Side-chain substitutions in a minibinder against a Janus/Ocnus family protein

The target, a Janus/Ocnus family protein from Nitrospirota, presents a surface on which greasy and charged side chains lie close together. A binder must cover leucine, isoleucine, methionine and aromatic rings while accommodating neighbouring glutamates and lysines, which are costly to strip of water unless they find a partner.

Target sequence: MKIYIINIMKTIIVNYAELYYLKISFQSLPDKYSGKFVQLSHNDNEYLVFAPKEFAKYHSNILEHFSKEMNLVGNYDTQNKRYDILEPEWYILGGGKFEIDRIKKELKLYDDSMAYGRFNDKGLKERLQNTEEFYGYTILIE

Starting binder sequence: QPPPFFFMSGNLSPKAKEAFRETTLAFFNLIQVRENPDATPAELERAEEEYERALEAFHQALADDQ

The 66-residue binder meets this surface with an N-terminal loop and two helices. Each variant makes one substitution in the baseline, meaning the best design so far, and is compared with it. All structures and binding outcomes here are computed, and none has been measured.

1. Y51Q changes a tyrosine in the binder's second helix that hydrogen-bonds to target H65 and packs against H65 and K68. Predicted affinity is about the same, so the starting design remains the baseline. The glutamine gives up H65 but lies against K68 and hydrogen-bonds to it. One polar contact plausibly substitutes for the other.

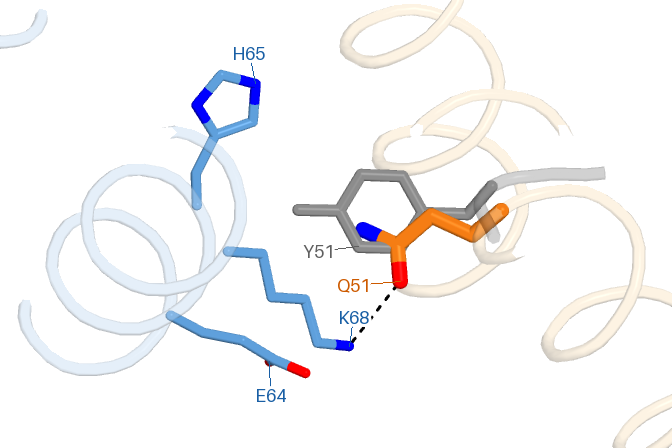
Y51Q near target E64, H65 and K68, with the old side chain in gray, the new one in orange and target residues in blue. Each close-up shows one of several predicted models, with close polar atoms joined by dashes; the text counts only contacts that most of the models share.

2. Y51T replaces the same tyrosine, the partner of target H65 and K68, with a short side chain bearing a hydroxyl. The modelled interface is neither better nor worse, and the baseline stands. Threonine makes no steady target contact, while binder T24 gains packing on H65 and the N-terminal loop trades some contacts for others. The starting design apparently can do without the tyrosine's contacts, perhaps because of these adjustments.

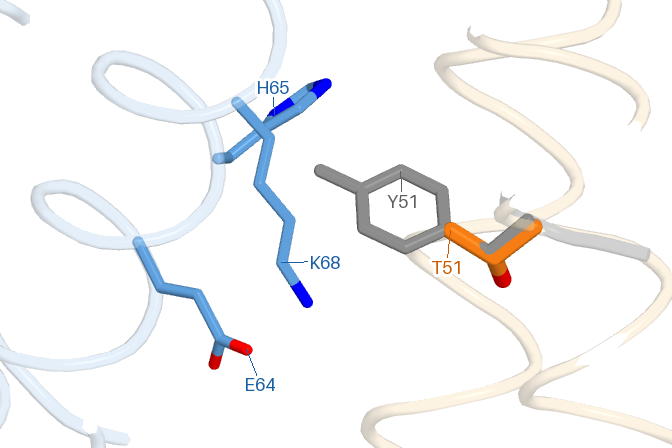
Y51T beside target E64, H65 and K68.

3. F28L alters a phenylalanine in the binder's first helix that packs against target F55. The substitution is predicted to boost binding greatly, and this variant becomes the baseline. Leucine keeps F55 and also reaches target Y20 and I24, while binder F58 gains contact with E69. A compact, branched side chain probably fits among these hydrophobic residues better than a broad, flat ring.

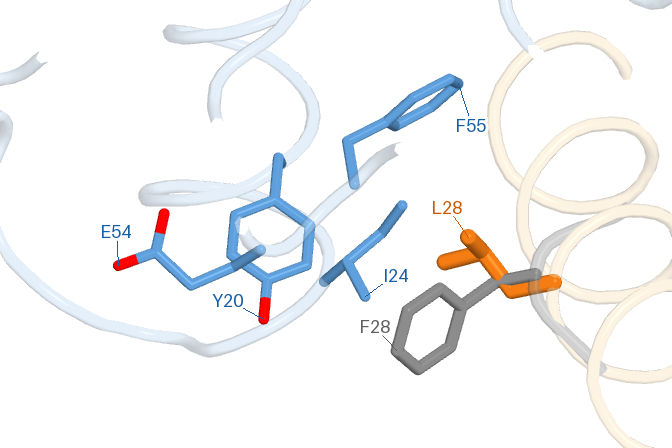
F28L among target Y20, I24, E54 and F55.

4. Y51A, made with L28 now in place, removes the ring and hydroxyl that engage target H65 and K68. Predicted affinity is far lower, and the tyrosine stays. Alanine has no steady hold on the target, binder L28 loses Y20 and I24, and binder T24 loses L19. A lone methyl group offers no polar interaction, and the losses along the first helix suggest that the change also affects how the binder sits.

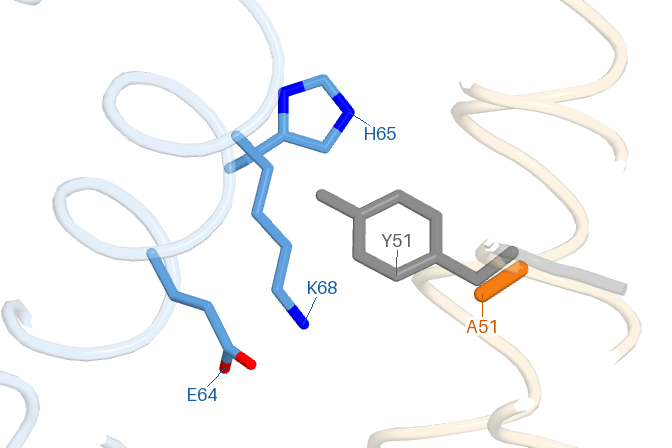
Y51A next to target E64, H65 and K68.

5. R34K keeps the positive charge at a first-helix position where arginine forms a salt bridge with target E64 and packs against Y76. The modelled interface deteriorates sharply, so the baseline is unchanged. Lysine only grazes E64, the binder shifts on the target, and the salt bridge from binder E35 to target K81 disappears. Charge alone seems insufficient. Arginine's longer reach and flat guanidinium group probably let it pair with a carboxylate and rest on an aromatic ring at once.

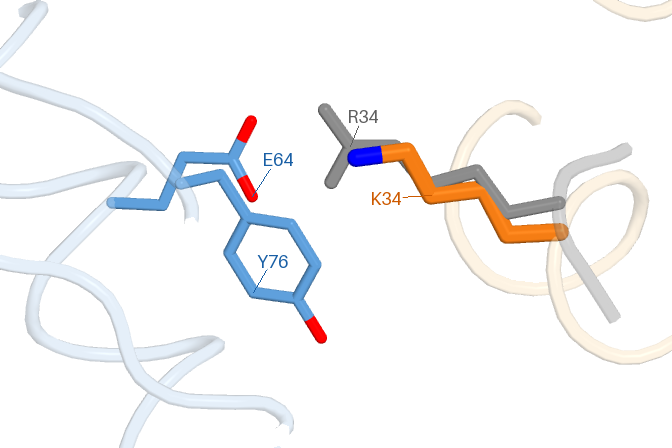
R34K with target E64 and Y76.

6. P3L substitutes a proline in the binder's N-terminal loop, which in this baseline rests against target Y47. Predicted binding hardly changes, and the substitution is not kept. Leucine finds no lasting contact with the target, and binder F58 loses touch with E69. The proline's contact at the end of the chain appears to contribute little.

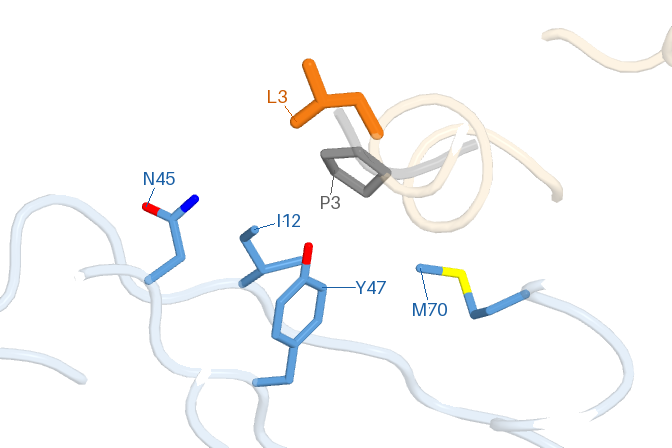
P3L near target I12, N45, Y47 and M70.

7. L25W puts a large indole ring in place of a first-helix leucine that packs against target I24. This is predicted to diminish binding, and leucine is retained. Tryptophan still touches I24 but reaches no new partner; elsewhere, binder F27 gains F55 and binder F58 loses E69. The extra bulk may be awkward to accommodate, although the contacts give no clear cause.

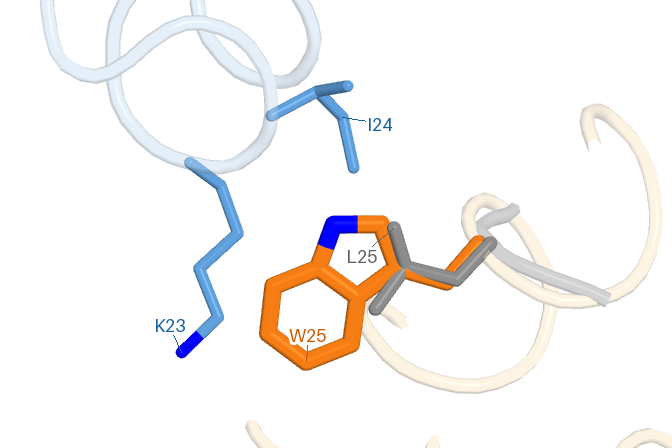
L25W alongside target K23 and I24.

8. Y51V exchanges the tyrosine that meets target H65 and K68 for a small, branched hydrophobic residue. Predicted affinity is lower, leaving the baseline as it is. Valine scarcely reaches K68, and the first helix loses packing on target L19, Y20 and I24, though binder T24 gains H65. As with alanine, a short nonpolar side chain seems poorly suited to this polar spot. The similarly shaped threonine was tolerated, but it has a hydroxyl and was tested before F28L.

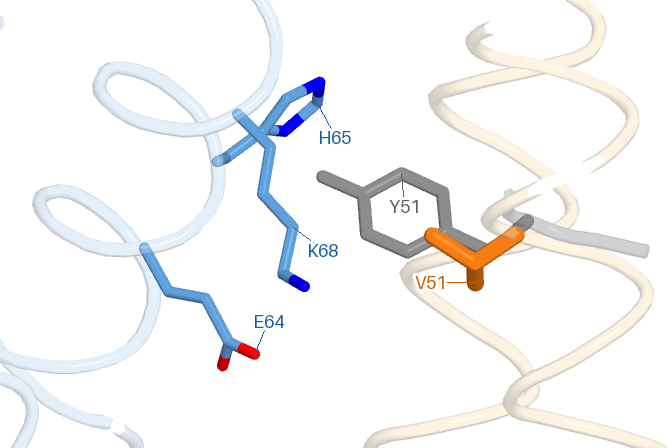
Y51V by target E64, H65 and K68.

9. L25E introduces a negative charge where the binder's leucine lies against target I24. The modelled interface holds about level, and the baseline keeps its leucine. Glutamate still packs on I24, presumably through its methylene groups, while binder R21 loses a hydrogen bond to the backbone of target K23. Tolerance of a charge suggests a partly exposed position, where a flexible chain is easier to house than tryptophan's rigid ring.

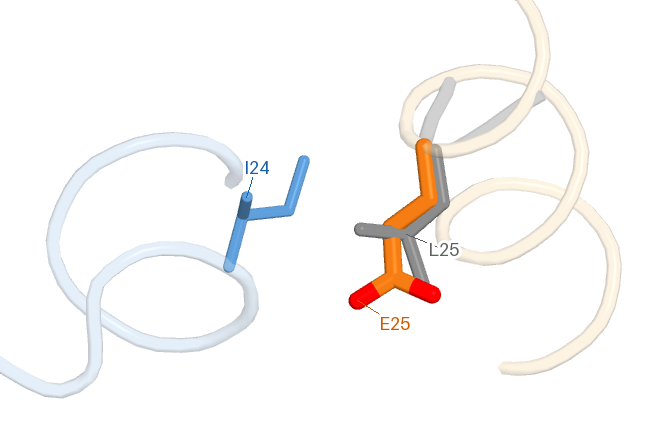
L25E against target I24.

10. Y51N places a short amide where the tyrosine contacts target H65 and K68. No appreciable change in binding is predicted, and the baseline carries on. Asparagine hydrogen-bonds to K68, as glutamine did, and binder T24 gains packing on H65. Across the substitutions at this position, polar residues are tolerated and small nonpolar ones are not, which suggests that polarity matters more than size. A direct hydrogen bond cannot be the whole explanation, since threonine made no steady one in the starting design.

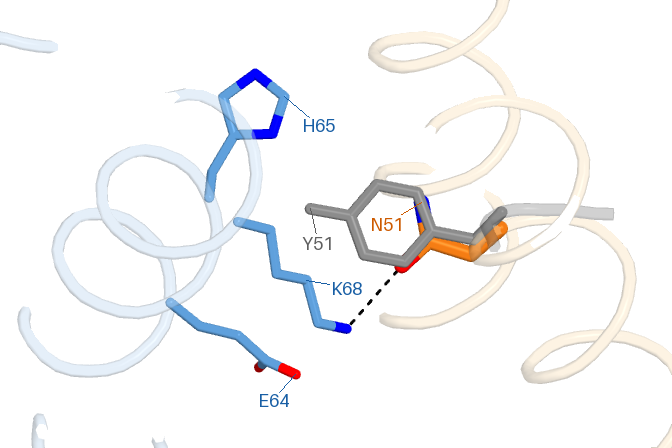
Y51N facing target E64, H65 and K68.

11. F58M replaces a second-helix phenylalanine that packs against target E69. Predicted affinity stays about where it was, so phenylalanine remains. Methionine makes the same contact, binder F7 also comes to touch E69, and binder L28 loses I24. The position seems to need no aromatic ring, as a flexible hydrophobic chain can also lie along the glutamate.

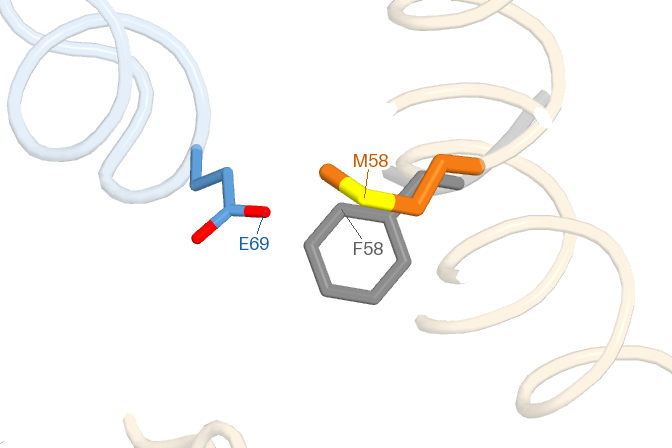
F58M beside target E69.

12. R34E reverses the charge of the binder arginine that pairs with target E64 and leans on Y76. The substitution is predicted to diminish binding severely and is discarded. The binder can no longer be placed on the target with confidence, so new contacts cannot be described. Repulsion from E64 is a likely contributor, but the lysine result suggests that losing arginine's shape is already costly.

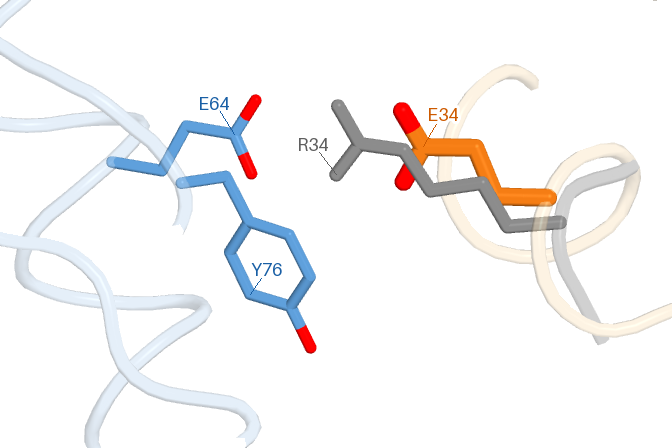
R34E with target E64 and Y76.

13. F20Q puts a polar amide in place of a first-helix phenylalanine that packs against target Y16, L19 and E69. The modelled interface improves, and this variant, which also carries F28L, becomes the baseline. Glutamine gives up Y16, keeps L19 and adds a hydrogen bond to E69. Elsewhere, binder F27 gains F55, while binder T24 loses its hydrogen bond to H65 and L28 loses I24. The gain probably comes from giving the glutamate a polar partner while still covering the leucine.

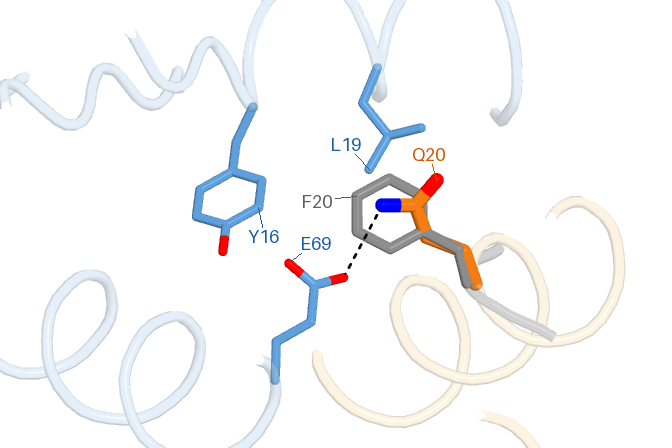
F20Q among target Y16, L19 and E69.

14. R21A truncates a first-helix arginine that, in the current baseline, packs against target F26. Predicted binding is essentially unchanged, and the substitution is not carried forward. Alanine touches target K23 instead, and binder T24 regains its hydrogen bond to H65 as F27 loses F55. Unlike R34, this arginine has no salt bridge to the target, which may explain why it is dispensable.

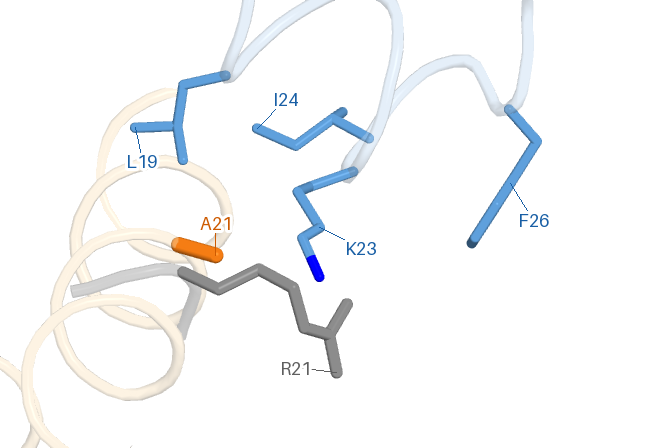
R21A near target L19, K23, I24 and F26.

15. F7L changes a phenylalanine in the binder's N-terminal loop that lies on target V14, F66 and M70. The modelled interface neither improves nor deteriorates, so the baseline stands. Leucine retains only M70. The ring's wider coverage seems to add little, and the exchange that helped so much at position 28 brings no benefit in this setting.

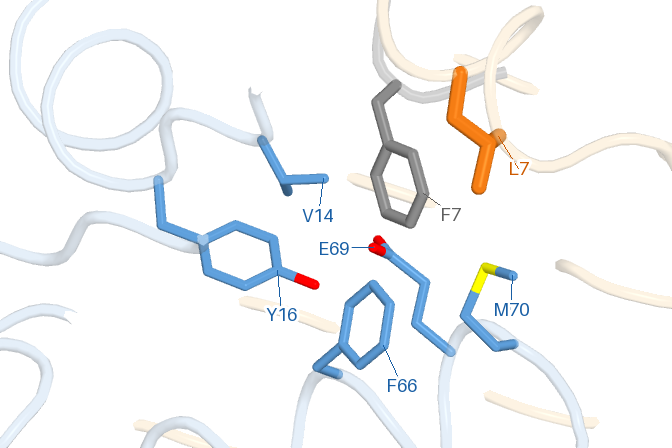
F7L with target V14, Y16, F66, E69 and M70.

16. I31Q replaces a first-helix isoleucine, now packed against target F55, with a longer polar residue. Predicted affinity is comparable to that of the baseline, which keeps its isoleucine. Glutamine hydrogen-bonds to the backbone of F55 and packs against target N61, while binder F27 loses E64. The new polar contact may roughly repay the hydrophobic packing that is lost.

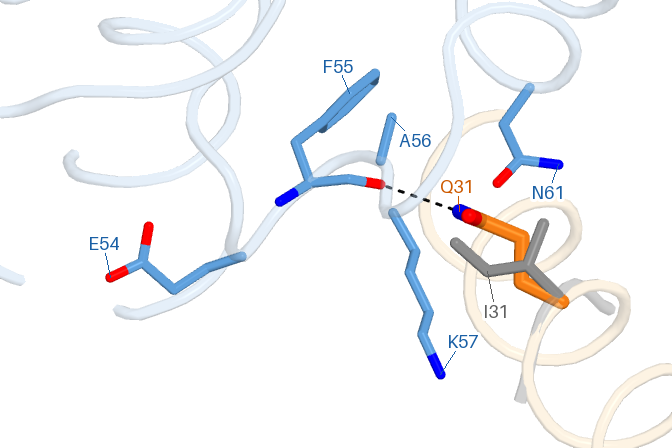
I31Q near target E54, F55, A56, K57 and N61.

17. F27L shrinks a first-helix phenylalanine that spans target F55, N61, E64 and H65. Predicted affinity is much lower, and phenylalanine is retained. Leucine keeps F55 and H65 but no longer reaches N61 or E64. Although binder L28 regains I24, binder R34 loses its packing on Y76 and binder E35 its salt bridge to K81. The broad ring probably fills this stretch of surface and helps position the charged residues farther along the helix.

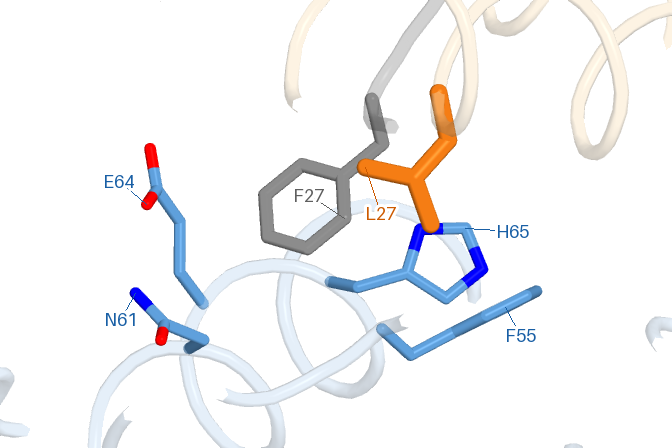
F27L among target F55, N61, E64 and H65.

The best design overall is variant 13, which combines F28L and F20Q. It is predicted to bind far better than the starting design, and its interface is modelled with confidence.

Final binder sequence: QPPPFFFMSGNLSPKAKEAQRETTLAFLNLIQVRENPDATPAELERAEEEYERALEAFHQALADDQ

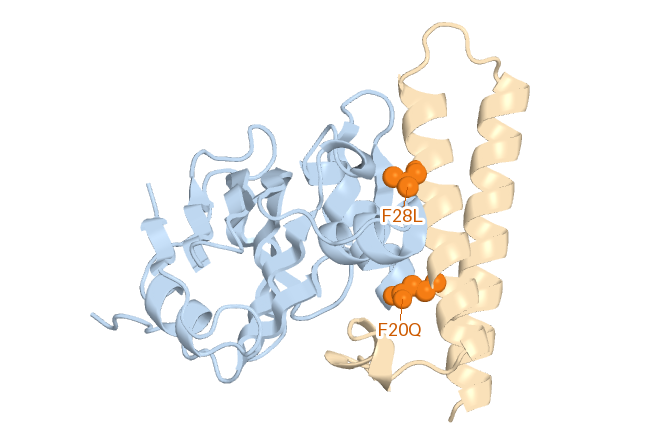
The final complex, with the target in pale blue, the binder in pale orange and the side chains that differ from the start as orange spheres.

For this target, the predictions favor a binder whose first helix matches each patch in shape as well as chemistry. Position 27 is best served by phenylalanine, spanning target F55, N61, E64 and H65, whereas neighbouring position 28 prefers leucine against Y20 and F55. Position 34 calls for arginine, paired with target E64 and resting on Y76. At position 20, glutamine suits the boundary between hydrophobic L19 and charged E69. In the second helix, position 51 favors tyrosine or a polar amide near target H65 and K68.

Binder positions 3, 7, 21, 31 and 58 each accept the one alternative tried, and position 25 accepts glutamate. Binder E35 and E52 form salt bridges with target K81 and K68, and H59 hydrogen-bonds to the backbone of K68 and E69, but these residues were never varied, so their importance is untested. The predictions argue most strongly against lysine or glutamate at 34, leucine at 27 and alanine at 51, and also against valine at 51 and tryptophan at 25.